A leucine closes the chain of this target, a DUF493 domain-containing protein from Desulfovibrionaceae. It offers a binder both a branched, oily side chain and the exposed polar backbone of a chain end. The binder here is a nanobody (VHH), whose variable loops are CDR1, CDR2 and CDR3.

Target sequence: MNDCYEKLQQTLEQCESWPCDYCFKFIVPTPHLPVLLELFQGFEVSTRESANGRYTSITANASMEEATAVVAVYRQAATIPGVISL

Starting nanobody: DVQLVESGGGSVQAGGSLRLSCAASGRIPSILLMAWFRQAPGKEREFVVAISMYNGLKSYADSVKGRFTISVDNAKDTVYLQMNSLKPEDTAVYYCAALERDNEDLDDFSYWGLGTQVTVSS

Folding the sequences together gives this model.
Amino acid sequence: MNDCYEKLQQTLEQCESWPCDYCFKFIVPTPHLPVLLELFQGFEVSTRESANGRYTSITANASMEEATAVVAVYRQAATIPGVISL
Amino acid sequence: DVQLVESGGGSVQAGGSLRLSCAASGRIPSILLMAWFRQAPGKEREFVVAISMYNGLKSYADSVKGRFTISVDNAKDTVYLQMNSLKPEDTAVYYCAALERDNEDLDDFSYWGLGTQVTVSS
Repeated sequence: MNDCYEKLQQTLEQCESWPCDYCFKFIVPTPHLPVLLELFQGFEVSTRESANGRYTSITANASMEEATAVVAVYRQAATIPGVISL
Repeated sequence: DVQLVESGGGSVQAGGSLRLSCAASGRIPSILLMAWFRQAPGKEREFVVAISMYNGLKSYADSVKGRFTISVDNAKDTVYLQMNSLKPEDTAVYYCAALERDNEDLDDFSYWGLGTQVTVSS
């Protein structure tokens, strides 16, 4: 049984060096935005609301120490209701 | 460019199941996200489910969580939506959509299919 995060980790391990600047992108129902933002305290973050305001996209840039740290962010984000990982 | 063709829609009784297919062709590597949306008469188009083609992560709307499952057959470039425990409220035209890299607005997906009708009778 393939863990869906294994493919992501393998793709990330193709990076030439670590730490690596990584750009996270998520879309979340706007009421849940504050919970998602907690994952990115200390990161460079920007947000943009959708046309009708129901959703907010998040771009977060960080220097990540290893591929497993990137995967951990995605695993934590996935616990947020309605979040879409890009 | 990417072309999307949906199939598998139809009519079922409440509690029934359907499986939708979305066959993708064209420049597949440019696609970041494959998704299903639906639009019931007189309502706004709403997000149902998505899968990232880059990282494999799946995202579900709360209204379908536990009842619907998205999957991908990479060998056939086809995305499936298994819909179980269907309710009359699931009646809608279901659209397959693709988000190209660098486009992050749910209201501005890059490519859309023509839609397939799902009707659930009480």

Nanobody residues are numbered sequentially along the chain, not by an antibody scheme. All structures here are models, and all effects on binding are predictions from scoring their interfaces, not measurements. The starting nanobody has no reliable placement on the target, and it serves as the best design so far until a variant improves on it.

The first variant carries E104W in CDR3, and predicted affinity is about the same. A large aromatic ring replaces an acid, but neither version settles into a dependable pose, so there are no contacts to compare. The substitution is not kept.

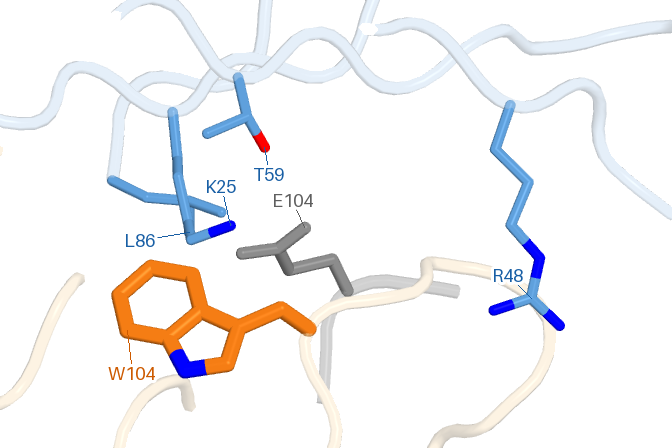
Close-up of E104W with target K25, R48, T59 and L86, showing the old side chain in gray, the new one in orange and target residues in blue. The close-ups each come from a single predicted structure, whose polar contacts are dashed; the text follows the consensus of the predictions, so the two can differ.

Pairing G56H in CDR2 with L99Y in CDR3 is predicted to leave the stability of the complex essentially unchanged. Both substitutions add rings that could pack or hydrogen-bond, yet the nanobody's position stays uncertain, and both are set aside.

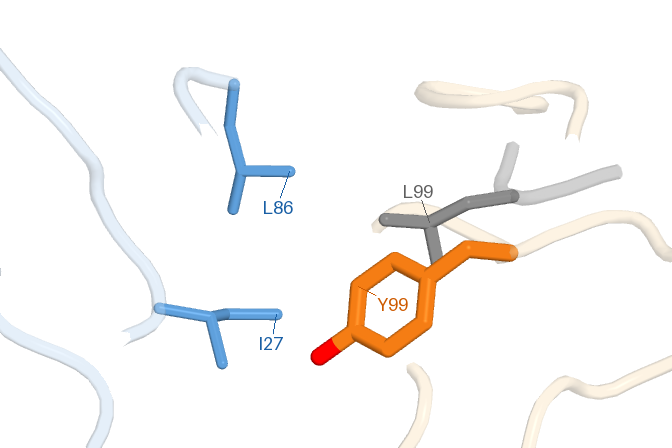
Close-up of L99Y with target I27 and L86.

With L32F in CDR1 and G56S in CDR2, predicted affinity again holds roughly level. A bulkier hydrophobic group and a small hydroxyl bring no well-defined interface, so the starting sequence stays.

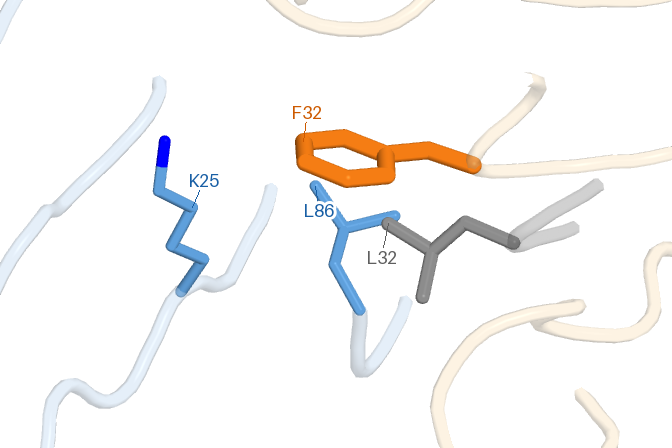
Close-up of L32F with target K25 and L86.

S59L, in CDR2, is predicted to destabilize the complex. It trades a small polar side chain for a larger oily one. With no trustworthy pose before or after, contacts cannot explain the loss, and the serine stays.

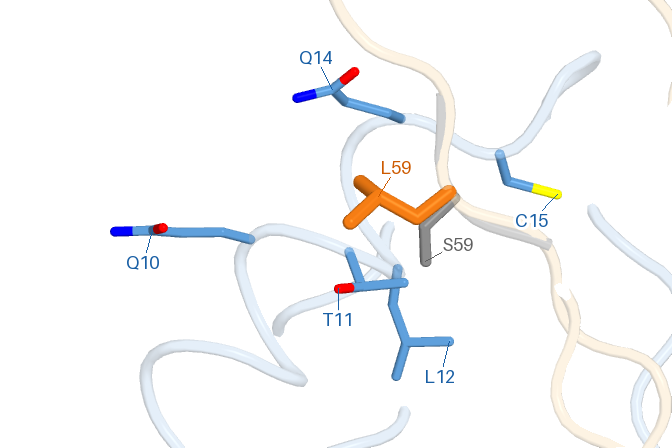
Close-up of S59L with target Q10, T11, L12, Q14 and C15, the old binder laid onto the new pose.

When A50G and L57K are made together in CDR2, predicted affinity decreases. One removes a methyl group and loosens the backbone, while the other puts a charge in place of a hydrophobic side chain. The pose remains unresolved, either substitution could be responsible, and neither is kept.

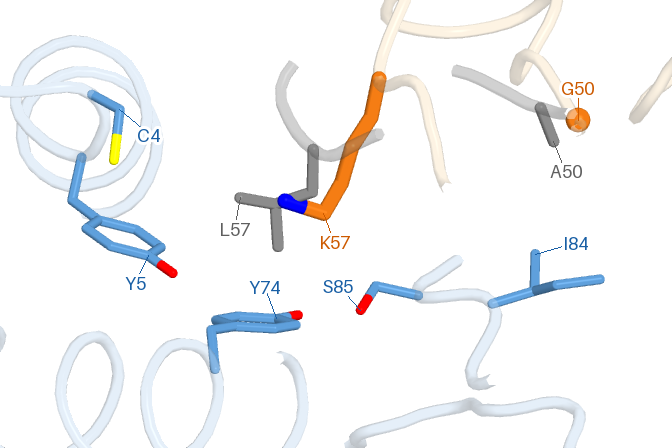
Close-up of L57K and A50G with target C4, Y5, Y74, I84 and S85.

The combination of L33F in CDR1 and G56R in CDR2 is predicted to destabilize the complex and is dropped. Both add bulk, and arginine adds positive charge, but the placement is too uncertain to trace the loss to any contact.

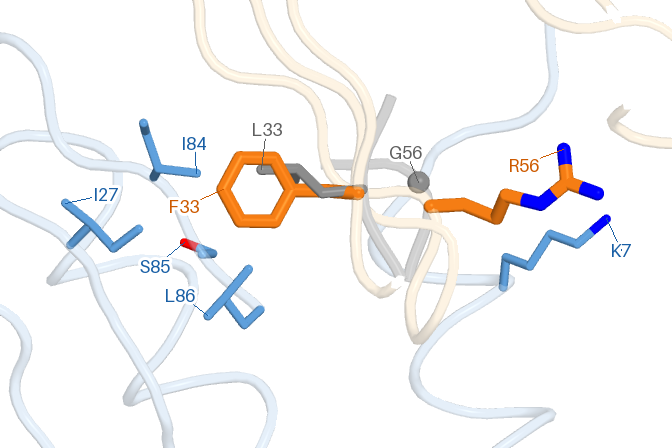
Close-up of L33F and G56R with target K7, I27, I84, S85 and L86.

For S59W in CDR2, predicted affinity decreases, and the serine is retained. There is still no reliable interface to inspect. Since leucine and tryptophan both do worse than serine, this position may be poorly suited to large hydrophobic groups.

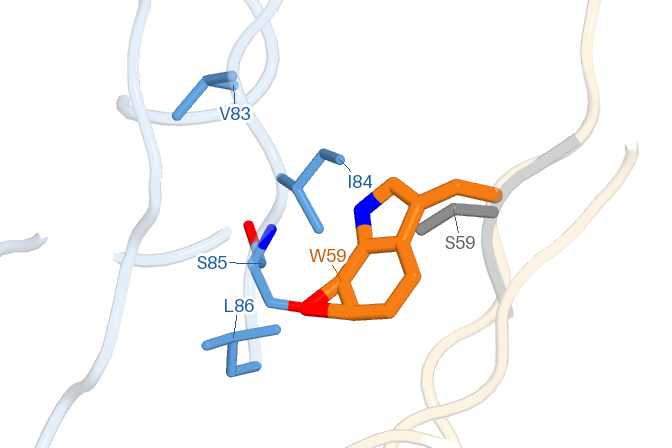
Close-up of S59W with target V83, I84, S85 and L86, the old binder laid onto the new pose.

N55L, also in CDR2, is predicted to stabilize the complex. The asparagine version has no settled pose, whereas the leucine rests against target Y74, in a helix, and the terminal L86. An aromatic ring and an aliphatic side chain are natural partners for leucine, which can be buried without giving up hydrogen bonds to water as an amide must. That probably helps anchor the nanobody, and this variant becomes the best design so far.

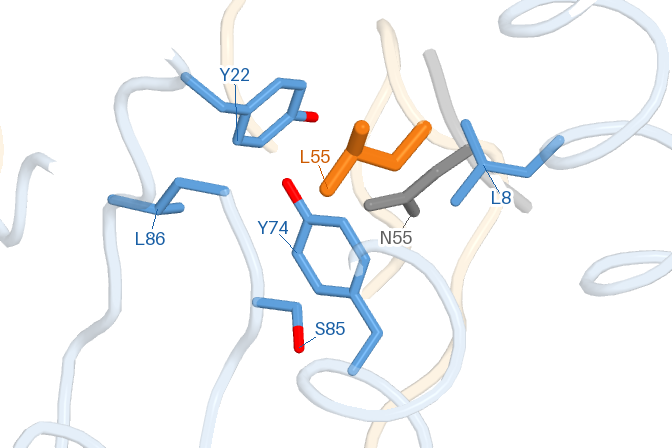
Close-up of N55L with target L8, Y22, Y74, S85 and L86.

On that background, E100S in CDR3 makes little difference to predicted affinity. Neither glutamate nor serine has a consistent target contact here. Elsewhere, nanobody L32 stops packing against target L86, with no evident net cost. The variant is not adopted.

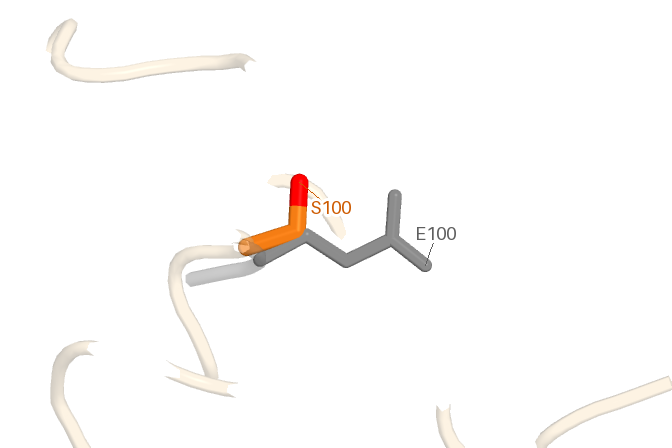
Close-up of E100S, with no target residue near enough to be drawn.

M53W in CDR2 is predicted neither to stabilize nor to destabilize the complex appreciably. Like the methionine, the tryptophan finds no steady partner on the target, so its extra surface seems to go unused. Nanobody D107 also loses its packing against target S50. The methionine stays.

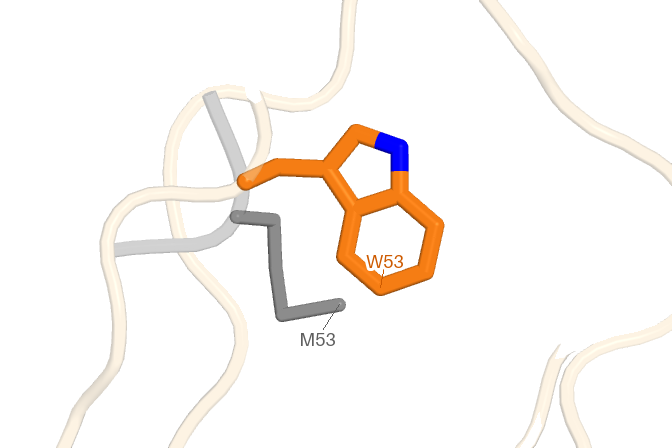
Close-up of M53W, with no target residue near enough to be drawn.

With K58P in CDR2, predicted affinity increases. The lysine has no lasting target contact, and the proline only grazes target C4, which seems too little to explain the gain. Proline restricts the backbone, so it may instead help hold the neighbouring nanobody residues in a useful shape. K58P joins N55L in the best design so far.

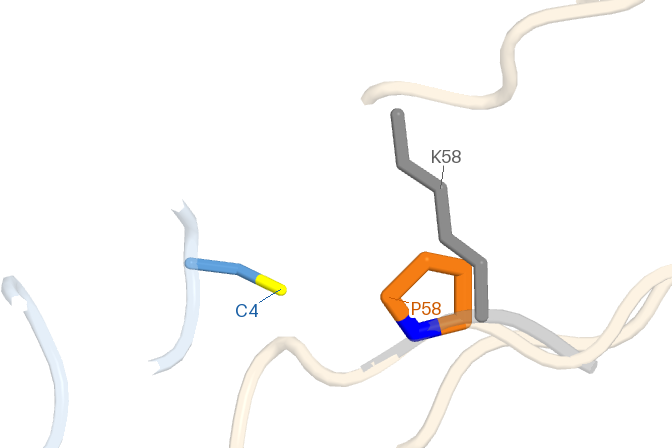
Close-up of K58P with target C4.

Predicted affinity hardly moves with M34V in CDR1. Both side chains are hydrophobic and neither engages the target consistently, which fits a position outside the interface. The substitution is left behind.

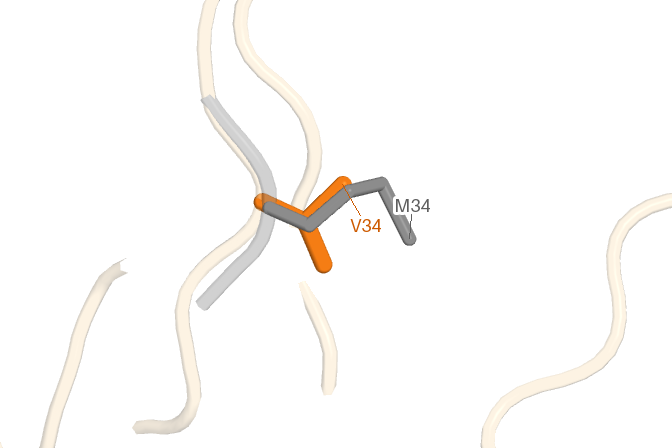
Close-up of M34V, with no target residue near enough to be drawn.

L32S in CDR1 is predicted to stabilize the complex. The leucine packs against target L86, while the smaller serine only brushes it, so the contacts alone do not account for the improvement. A small polar group may leave more room around the target's chain end. L32S is carried into the best design so far.

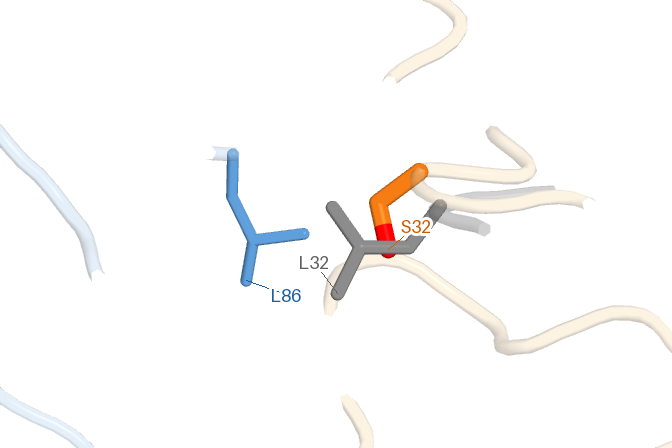
Close-up of L32S with target L86.

Making L33G in CDR1 together with S52R in CDR2 is predicted to destabilize the complex severely. Beforehand, nanobody L33 packs against target I84 and L86, and nanobody S52 sits against L86. Afterwards, the nanobody no longer has a dependable pose. Glycine removes a hydrophobic support, and arginine may be too long for the space that serine occupies, but the two effects cannot be separated. Both substitutions are discarded.

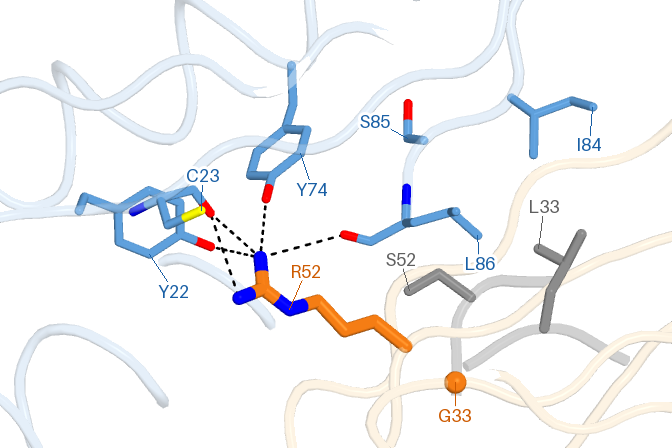
Close-up of S52R and L33G with target Y22, C23, Y74, I84, S85 and L86.

Predicted affinity increases when L99M and E100S are combined in CDR3. Leucine 99 has no steady target contact, but the methionine packs against I27 on a target strand, perhaps because its unbranched, flexible chain reaches farther. Position 100 makes no steady contact in either form. E100S alone was neutral on an earlier background, which points to L99M as the likelier contributor, though methionine is not tested alone. Both enter the best design so far.

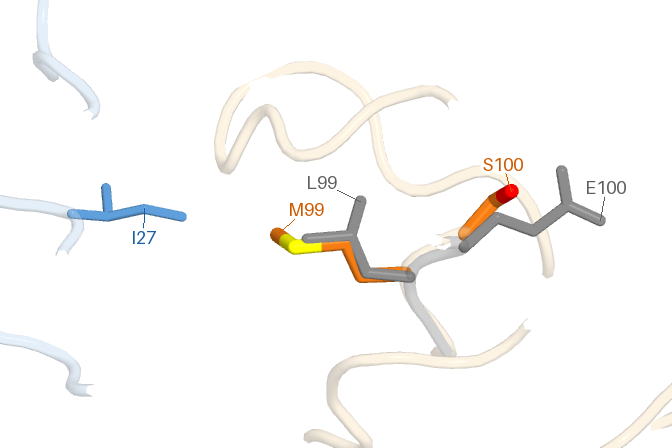
Close-up of L99M and E100S with target I27.

L55H in CDR2 is predicted to destabilize the complex. The histidine keeps the leucine's packing against target Y74, S85 and L86, and adds a hydrogen bond to the L86 backbone. Nanobody Y54 also gains contact with L86, while nanobody S59 shifts its hydrogen bond from the backbone of target V83 to that of S85. The added contacts do not pay off, plausibly because burying a polar ring in this hydrophobic spot costs more than they return. Leucine stays.

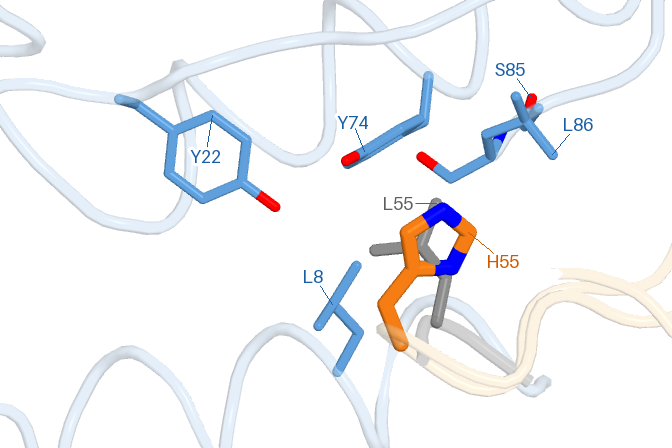
Close-up of L55H with target L8, Y22, Y74, S85 and L86.

With Y54K and L57I together in CDR2, predicted affinity increases. Tyrosine 54 has no consistent target contact, and the lysine lightly touches target Y22 and C23. At position 57, leucine packs against target C4, Y5, L8 and Y74, whereas isoleucine packs against Y5, Y74 and S85. Nanobody L55 now picks up target L8. The two aliphatic residues may share this helical surface more comfortably, although neither substitution can be credited alone. The pair is added to the best design so far.

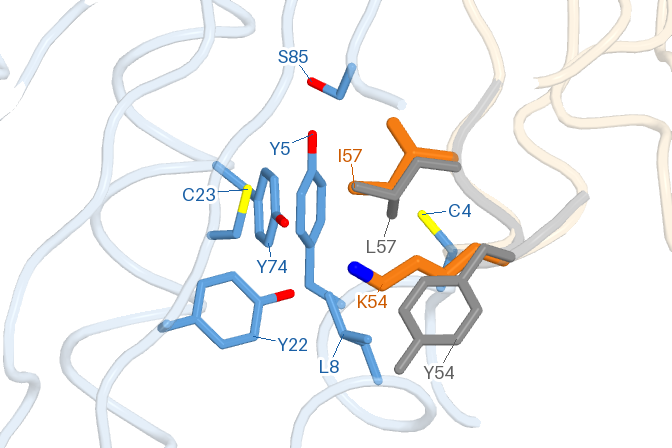
Close-up of L57I and Y54K with target C4, Y5, L8, Y22, C23, Y74 and S85.

L55E in CDR2, made with E104T in CDR3, sharply decreases predicted affinity. Glutamate 55 still packs against target L8 and Y74 and hydrogen-bonds to target Y22, but loses the leucine's contacts with S85 and L86. At position 104, the salt bridge to target K25 and the packing on L86 give way to threonine's hydrogen bond and packing with target S57. Nanobody S59 gains a hydrogen bond to the target's S85 backbone. Putting a charge in a hydrophobic patch and breaking an ion pair could each be costly, and neither substitution is kept.

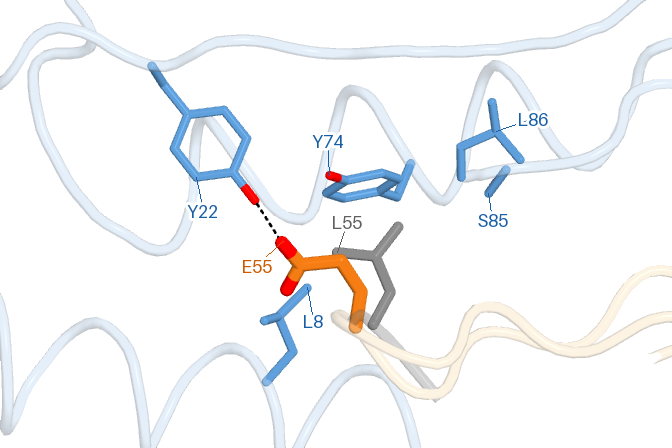
Close-up of L55E with target L8, Y22, Y74, S85 and L86.

S59G in CDR2 plus D105L in CDR3 is predicted to destabilize the complex greatly. Serine 59 hydrogen-bonds to the backbone of target V83, which the glycine merely skims. Aspartate 105 packs against target S50 and A51 and hydrogen-bonds to the A51 backbone, whereas the leucine makes only glancing contact with target R48 and S57. Nanobody D107 also loses its packing and hydrogen bond with target S50 and its hydrogen bond to the N52 backbone. CDR3 appears to lose much of its hold on this polar loop, though either substitution may contribute. Both are rejected.

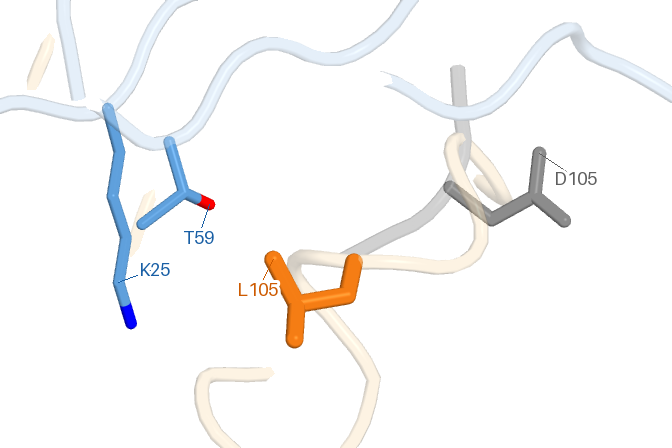
Close-up of D105L with target K25 and T59, the old binder laid onto the new pose.

The best design overall carries L32S, Y54K, N55L, L57I, K58P, L99M and E100S. Its predicted affinity is far higher than that of the starting nanobody, and its interface is modelled with confidence.

Final nanobody: DVQLVESGGGSVQAGGSLRLSCAASGRIPSISLMAWFRQAPGKEREFVVAISMKLGIPSYADSVKGRFTISVDNAKDTVYLQMNSLKPEDTAVYYCAAMSRDNEDLDDFSYWGLGTQVTVSS

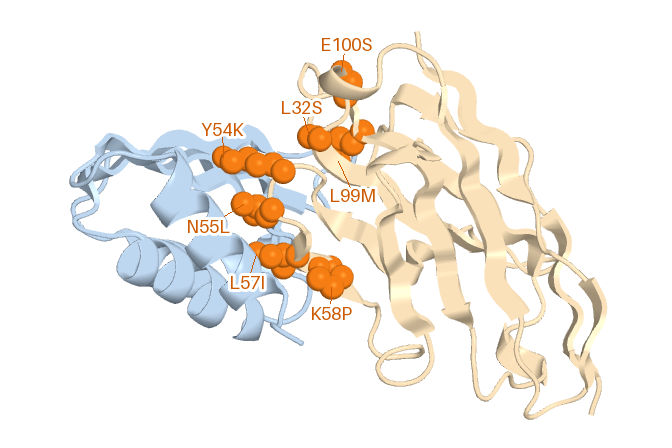
The whole final complex, with the target in pale blue, the binder in pale orange and side chains that differ from the start as orange spheres.

For this target, the predictions favor hydrophobic packing around the end of its chain and the adjoining helices. Nanobody position 55 has the clearest preference, for leucine against target L8, Y74, S85 and L86, with I57 beside it on target Y5, Y74 and S85. Nanobody L33 covers target I84 and L86, and framework F47 also meets I84. In CDR3, M99 reaches target I27, and L106 lies against target I27, Y55 and I84. Small serines suit nanobody positions 32 and 52 near target L86, and proline is favored at 58.

Around that core, the models favor well-placed polar groups. Nanobody S59 hydrogen-bonds to the backbone of target V83, and E104 pairs with target K25. Nanobody D105 and D107 hydrogen-bond to the target loop from S50 to N52, with D107 also forming a salt bridge to target R54. The support for keeping these acids comes from modelled contacts and paired substitutions, so their individual worth is uncertain.

The predictions argue against polar or charged side chains at nanobody position 55, even when they add a hydrogen bond, and against bulky hydrophobic ones at 59. They also caution against stripping L33 while enlarging S52, or giving up the acidic contacts of CDR3. Changes at nanobody positions 34, 53 and 100, which make no steady target contact, are predicted to offer little on their own.